The target is a Nudix hydrolase domain-containing protein from the Terrabacteria group.

Target sequence: MTKIRPLALGVICRGDDLLVFEGRDHAKGETYHRPLGGGIEFGETAAEALHREFQEELAAELTSVEQIAVLENVFTFEGRPGHEIVFLFTADLIDKAFYERDEVGVVLDDGARVHWLPMADVASGKAILYPDGLADLLAARD

Starting nanobody, numbered sequentially along the chain: QVQLVETGGGLVQPGGSLRLSCTASGFLSNYKALTWYRQAPGKQRELVAVINLKTGLTNYTDSVRGRFTISRDNTKNMVYLQMNSLKPEDTAVYYCNVYKNDSWGQGTQVTVSS

The predicted pose of the binder on its target:
Amino acid sequence: MTKIRPLALGVICRGDDLLVFEGRDHAKGETYHRPLGGGIEFGETAAEALHREFQEELAAELTSVEQIAVLENVFTFEGRPGHEIVFLFTADLIDKAFYERDEVGVVLDDGARVHWLPMADVASGKAILYPDGLADLLAARD
Amino acid sequence: QVQLVETGGGLVQPGGSLRLSCTASGFLSNYKALTWYRQAPGKQRELVAVINLKTGLTNYTDSVRGRFTISRDNTKNMVYLQMNSLKPEDTAVYYCNVYKNDSWGQGTQVTVSS
Repeated sequence: MTKIRPLALGVICRGDDLLVFEGRDHAKGETYHRPLGGGIEFGETAAEALHREFQEELAAELTSVEQIAVLENVFTFEGRPGHEIVFLFTADLIDKAFYERDEVGVVLDDGARVHWLPMADVASGKAILYPDGLADLLAARD
Repeated sequence: QVQLVETGGGLVQPGGSLRLSCTASGFLSNYKALTWYRQAPGKQRELVAVINLKTGLTNYTDSVRGRFTISRDNTKNMVYLQMNSLKPEDTAVYYCNVYKNDSWGQGTQVTVSS
């Protein structure tokens, strides 16, 4: 059964680059990118979920965590309907070594590449950034 | 909740190796990931390495990348930290834990000294 999923995502910037994982939608035949984060579990706040996800996926601790929006994300992925309520945060990584390398790590659930995506590539249409509306939201805040 | 017991620490010379073990008394299958931490005297506990308990995929902090390897025994409630090319700055008490587990083990002391 389909359900509405509460999600916490972290926007982490290195200058004009955004920390993302690279994913694939085989039904659409496309490569996409999204900020790191994950589902909010029973009994935790969105901010707590964000901290947990970065620790569990990247061995990374966050600072300067600030909620900046809540997005409604209604989409299709792998030919299936998806529906998320996205709690969006800005944050920084405490360990500055993450900012010094282009290939940051992998998402531990599936091995997806974690890297810095130039926002110019999103603006030009060379790269797809999800959730929908995120790029516009970030541009408006600059 | 799970109880975790860390073993395998000791005194080694720089460049030496140690293998730490994390033994769990509960169901690790209830948890997504297991993390090794360390705490040097007078410092805050810091993350070292993480393993996804389903996929076996791992990430490391830069200070240990290429020197430490976290792994899991497929048939046991055990996770290991293989530590190679040890440096004096690796001296710390090492702990393992999972998210939302309030019970910390006693840790295992690693001392790297010439």

Every structure and binding outcome here is a prediction, and nothing has been measured.

## Trial 1

Q: How do the binder changes Leu28 to Ile and Leu57 to Gly affect predicted binding?

A: They erode it, so the starting design remains the parent sequence, the best so far. Leu57 in CDR2 rests against target Leu108 and Asp110. Glycine, with no side chain, only grazes Leu108, and binder Val50 loses that residue too. Position 28 in CDR1 makes no lasting contact either way, so the lost packing is the likelier cause.

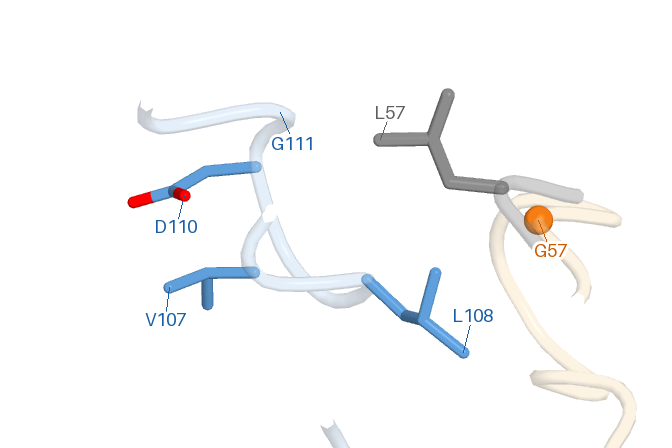
Leu57 to Gly near target Leu108 and Asp110, with the old side chain in gray, the new in orange and target residues in blue. The close-ups each come from a single predicted structure, whose polar contacts are dashed; the text goes by what most predictions agree on, which may be fewer bonds.

## Trial 2

Q: Do Thr55 to His and Lys100 to Arg compromise binding relative to the parent sequence?

A: Yes, predicted binding falls, and both are dropped. Thr55 in CDR2 hydrogen-bonds to the backbone of target Leu108 and lies against Asp109. Histidine still touches Asp109 but moves the bond to that residue's backbone, perhaps a poorer fit. In CDR3, lysine and arginine alike only brush the target around Glu44.

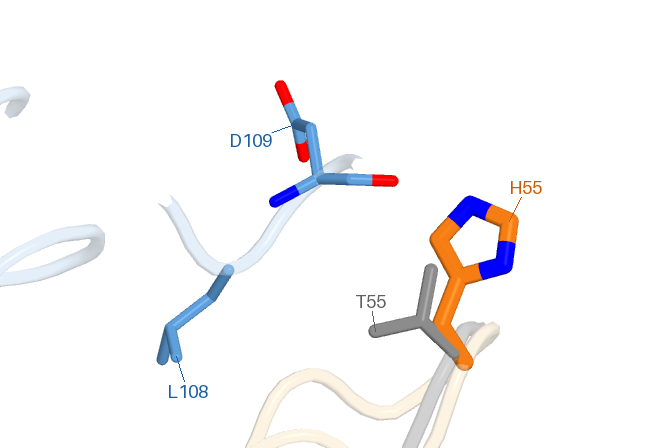
Thr55 to His beside target Leu108 and Asp109.

## Trial 3

Q: Do Val50 to Gln and Thr58 to Trp help or harm binding?

A: They harm it in the prediction and are not kept. Val50 in CDR2 sits against target Glu56, Ala59 and Leu108. Glutamine gives up Glu56 and hydrogen-bonds to target Gln55, while position 58 stays at the margin. Other polar links form, but binder Ala33 and Leu47 lose packing, suggesting that added hydrogen bonds need not repay a looser fit.

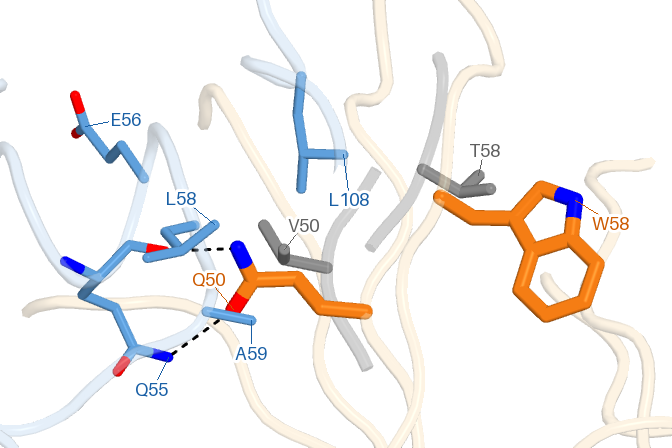
Val50 to Gln and Thr58 to Trp, with target Gln55, Glu56, Ala59 and Leu108.

## Trial 4

Q: Is the version with Asn59 to Phe and Tyr99 to Leu a better binder than the parent sequence?

A: No, it is predicted to be far poorer and is discarded. The binder has no reliable placement on the target. In the parent, Asn59 in CDR2 hydrogen-bonds to the backbone of target Glu57 and Val106, while Tyr99 in CDR3 bonds to target Glu44 and leans on Arg52. Neither new side chain can form hydrogen bonds, so either change could be responsible.

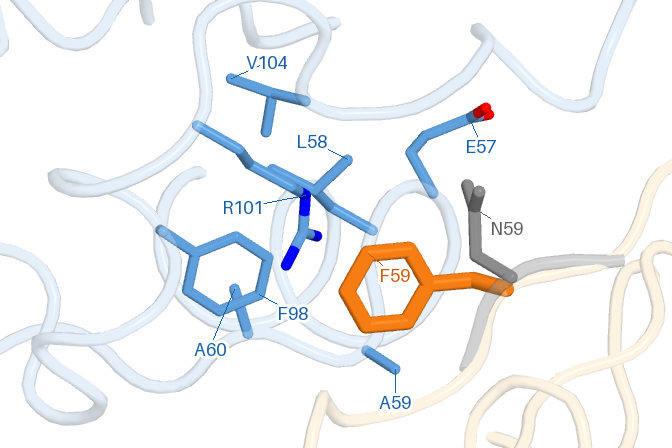
Asn59 to Phe, laid onto the parent's pose near target Glu57, Leu58 and Ala59.

## Trial 5

Q: Do Leu57 to Ile and Lys100 to Tyr compromise recognition of the target?

A: No, predicted recognition improves, and both enter the parent sequence. Ile57 keeps leucine's contacts with target Leu108 and Asp110. Where lysine hardly reached the target, Tyr100 hydrogen-bonds to Glu44 and lies against Arg52. Binder Tyr99 now rests on target Arg52, Gln55 and Glu56, and binder Asp62 gains packing with target Arg101. Tyrosine's ring and hydroxyl plausibly suit the arginine and glutamate, though the two changes share the credit.

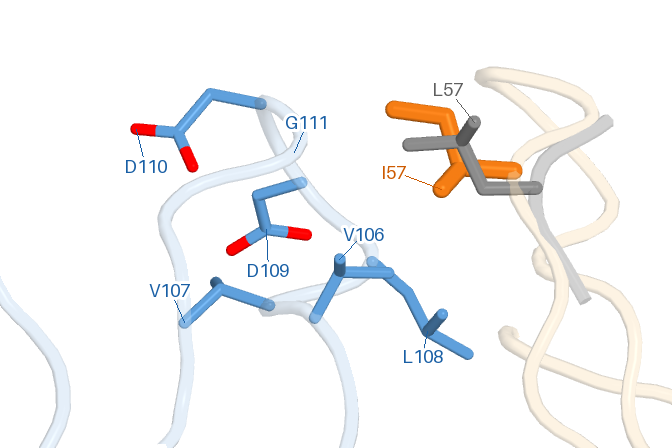
Leu57 to Ile beside the target stretch from Val106 to Gly111.

## Trial 6

Q: What does Thr58 to Leu do to predicted binding?

A: It erodes it severely, and the parent sequence stands. Thr58 in CDR2 only skims target Val106 and Leu108, yet with leucine the complex cannot be modelled with confidence. Such faint contacts do not explain so large a loss.

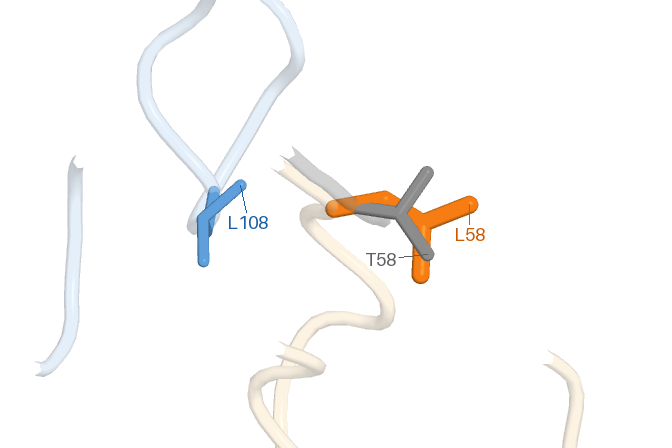
Thr58 to Leu, laid onto the parent's pose near target Leu108.

## Trial 7

Q: Does Thr58 to Tyr compromise binding relative to the parent sequence?

A: No, it is a predicted improvement and is carried forward. Tyrosine skims target Val106 and Leu108 just as threonine does, and binder Asp62 loses its packing with target Arg101. The contacts do not account for the gain, although this position clearly matters despite lying at the edge.

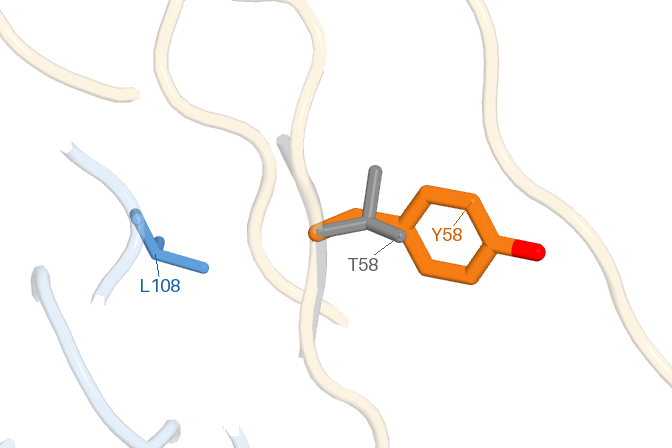
Thr58 to Tyr near target Leu108.

## Trial 8

Q: Do Ile51 to Leu and Tyr99 to Gln help or harm binding?

A: They are predicted to harm it greatly and are set aside. No dependable binding arrangement emerges. Ile51 in CDR2 has only a glancing contact with target Leu108, whereas Tyr99 spans Arg52, Gln55 and Glu56 on a target helix. Losing that broad ring is the likelier cause, though this pair cannot establish it.

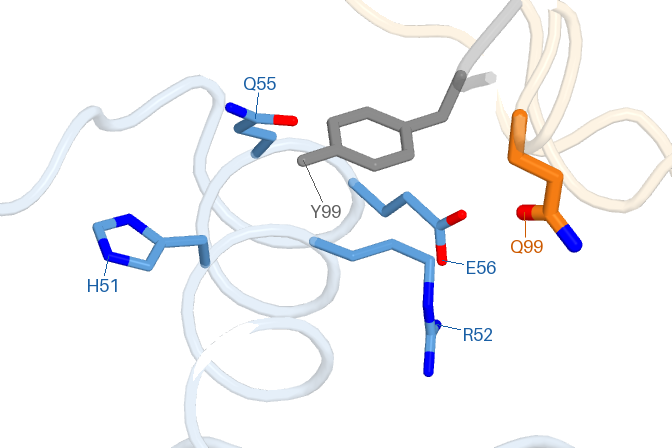
Tyr99 to Gln, with target His51, Arg52, Gln55 and Glu56.

## Trial 9

Q: Does the version with Tyr31 to Arg and Tyr99 to Ser bind better than the parent sequence?

A: No, its predicted binding is far poorer, and the parent stays. Position 31 in CDR1 has no persistent target contact before or after. Ser99 scarcely reaches target Arg52 and loses Gln55 and Glu56, probably because it is too short to cover the helix surface.

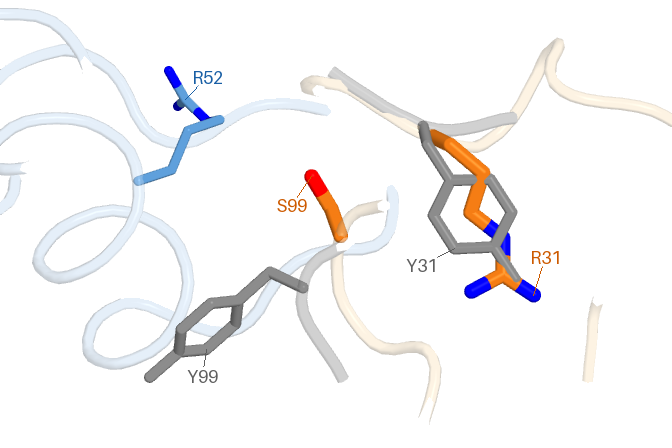
Tyr99 to Ser and Tyr31 to Arg with target Arg52, the old binder laid onto the new pose.

## Trial 10

Q: Does Lys32 to Tyr compromise recognition of the target?

A: Yes, predicted recognition is badly compromised, so lysine stays. Lys32 in CDR1 forms salt bridges with target Glu53 and Glu57 and lies against Glu56. With tyrosine, the binder finds no convincing position. This acidic cluster probably needs a positive partner, which a neutral ring cannot supply.

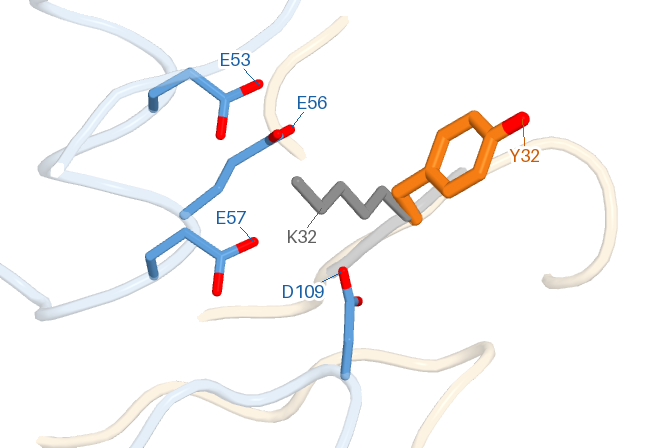
Lys32 to Tyr, laid onto the parent's pose among target Glu53, Glu56, Glu57 and Asp109.

## Trial 11

Q: How does Ile57 to Thr change predicted binding?

A: It weakens it sharply and is not adopted. Isoleucine sits against target Leu108 and Asp110, but with threonine the binder's placement becomes uncertain. Threonine branches in the same way yet is smaller and polar, which suggests that nonpolar bulk matters beside Leu108.

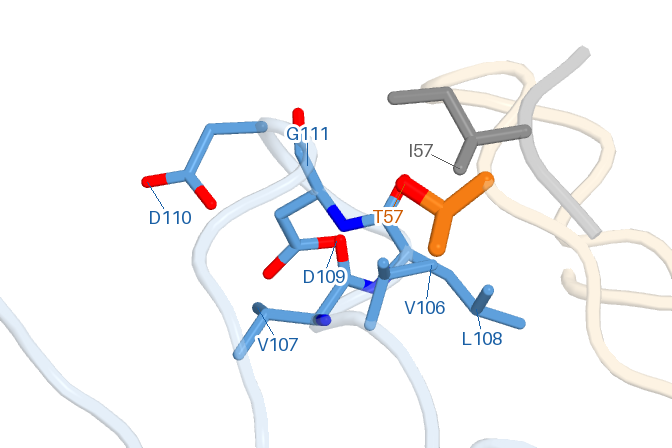
Ile57 to Thr, laid onto the parent's pose near target Leu108 and Asp110.

## Trial 12

Q: Do Tyr99 to Ile and Tyr100 to Phe compromise binding relative to the parent sequence?

A: Yes, heavily so in the prediction, and both tyrosines stay. Ile99 still meets target Arg52, Gln55 and Glu56, and Phe100 still meets Arg52. However, phenylalanine lacks the hydroxyl that bonds to target Glu44. That lost bond may matter, or isoleucine may fit the same neighbours less well than a flat ring.

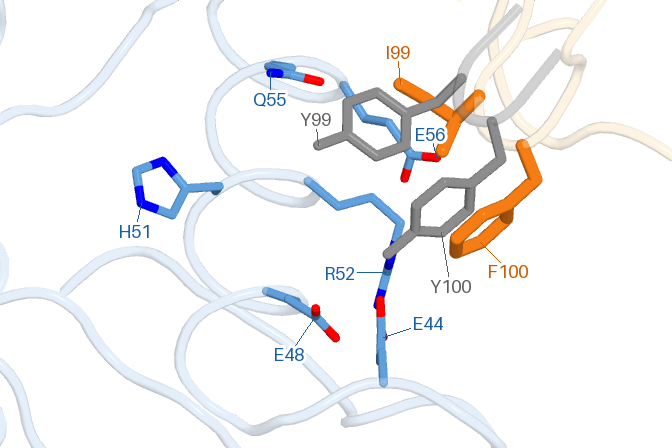
Tyr99 to Ile and Tyr100 to Phe, with target Glu44, Arg52, Gln55 and Glu56.

## Trial 13

Q: Do Thr55 to Leu and Ile57 to Leu help or harm binding?

A: They do considerable harm to predicted binding, and neither is kept. Leu55 still touches target Asp109 but loses the hydrogen bond to the Leu108 backbone. Leu57 keeps target Leu108 but loses Asp110. Binder Asn59 also slips off Leu108, while Lys32 gains a salt bridge to target Asp109. Since the starting design accommodates Leu57, the missing threonine hydroxyl is the stronger suspect.

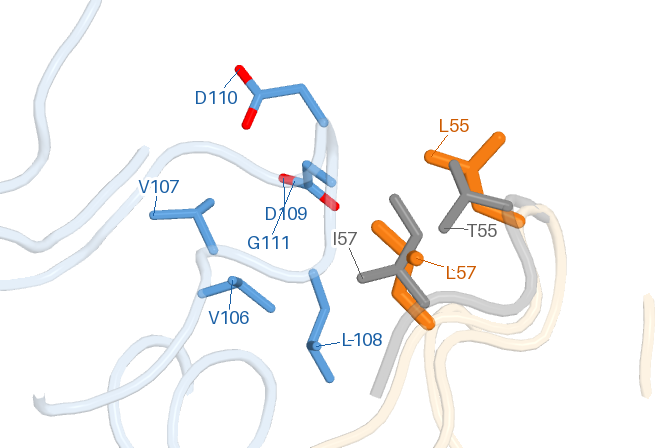
Thr55 to Leu and Ile57 to Leu beside target Leu108, Asp109 and Asp110.

## Trial 14

Q: Is the version with Tyr99 to Gln and Tyr100 to Asn a better binder than the parent sequence?

A: No, it is expected to bind far more poorly and is dropped. The modelled complex is too uncertain for new contacts to be read. Amides can form hydrogen bonds, but they probably cannot replace two rings against target Arg52, and asparagine may be too short to reach Glu44.

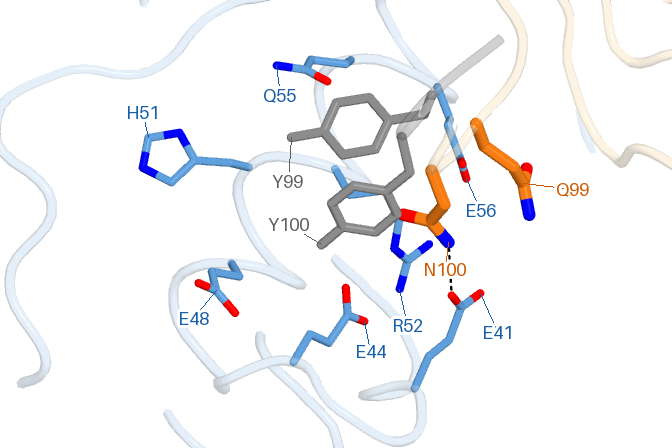
Tyr99 to Gln and Tyr100 to Asn, with target Glu44, Arg52, Gln55 and Glu56.

## Trial 15

Q: Do Ile57 to Gly and Tyr99 to Trp compromise recognition of the target?

A: Yes, predicted recognition drops steeply, and the parent stands. Gly57 loses target Asp110 and only brushes Leu108. Trp99 keeps target Arg52 and Gln55 but loses Glu56. Binder Asn59 trades its backbone bonds with target Glu57 and Val106 for one with Leu58, and Lys32 adds salt bridges to target Glu56 and Asp109. The interface seems to shift, and tryptophan's share of the loss cannot be separated from glycine's.

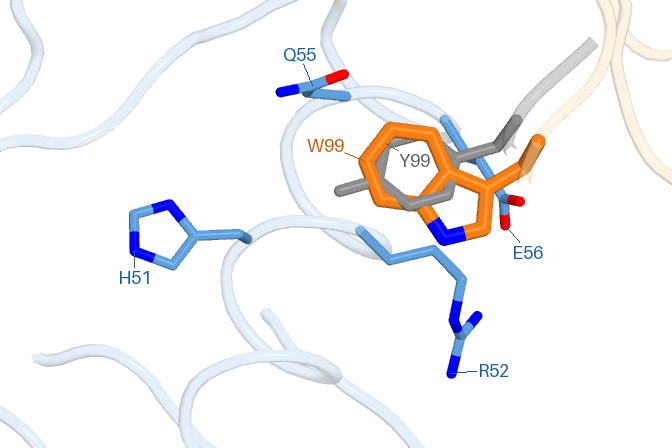
Tyr99 to Trp near target His51, Arg52, Gln55 and Glu56.

## Trial 16

Q: What effect does Asn52 to Phe have on predicted binding?

A: It erodes it greatly, so asparagine is retained. Asn52 in CDR2 tucks against target Leu108 and hydrogen-bonds to Asp109. With phenylalanine, no reliable complex emerges. The ring cannot make that bond and may also crowd the target loop.

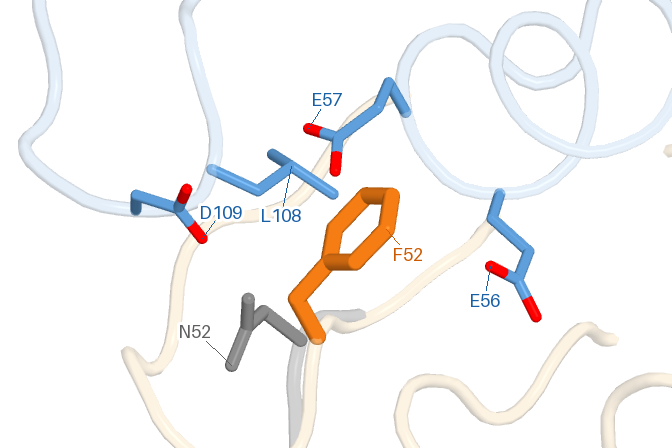
Asn52 to Phe, laid onto the parent's pose near target Leu108 and Asp109.

## Trial 17

Q: Does Tyr99 to Gln alone compromise binding relative to the parent sequence?

A: Yes, predicted binding is far weaker, and tyrosine stays. Without the ring across target Arg52, Gln55 and Glu56, the binder again lacks a trustworthy placement. This change is therefore enough to produce losses like those in trials 8 and 14, whatever the accompanying changes contribute.

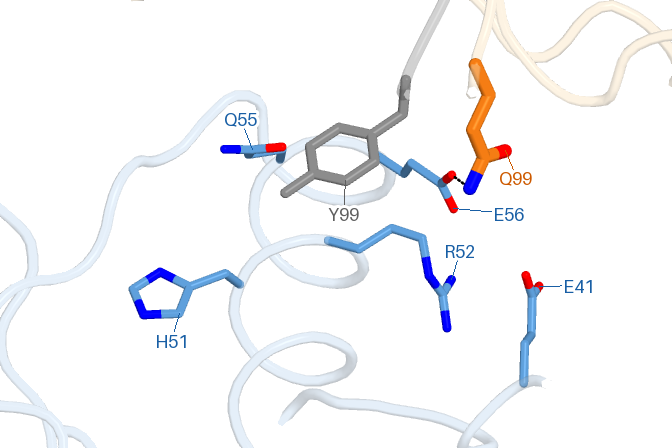
Tyr99 to Gln beside target His51, Arg52, Gln55 and Glu56.

## What the target wants

The best design comes from trial 7 and carries Leu57 to Ile, Thr58 to Tyr and Lys100 to Tyr. It is predicted to bind far better than the start, with a confidently modelled interface.

Final sequence: QVQLVETGGGLVQPGGSLRLSCTASGFLSNYKALTWYRQAPGKQRELVAVINLKTGIYNYTDSVRGRFTISRDNTKNMVYLQMNSLKPEDTAVYYCNVYYNDSWGQGTQVTVSS

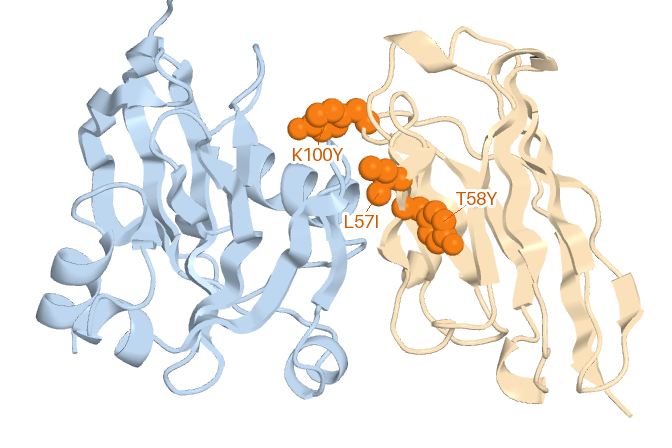
The whole final complex, with the target in pale blue, the binder in pale orange and side chains that differ from the start as orange spheres.

Along the target's helix, the predictions favor a positive charge at binder position 32, facing Glu53 and Glu57, and tyrosines at 99 and 100. The first ring covers target Arg52, Gln55 and Glu56, and the second meets Arg52 while bonding to Glu44. Binder Ala33, Leu47 and Val50 supply nonpolar packing nearby.

Around target Leu108 and Asp109, they favor small hydrogen-bonding side chains at binder positions 52, 55 and 59, with isoleucine's nonpolar bulk at 57. Tyrosine is preferred at 58, for reasons the contacts leave open. Evidence for positions 50, 55, 59 and 100 comes only from paired changes, so it is less certain.

The predictions argue against removing the charge at 32, shrinking 57, placing leucine at 58, replacing Tyr99, or trading the small polar CDR2 residues for bulky hydrophobic ones.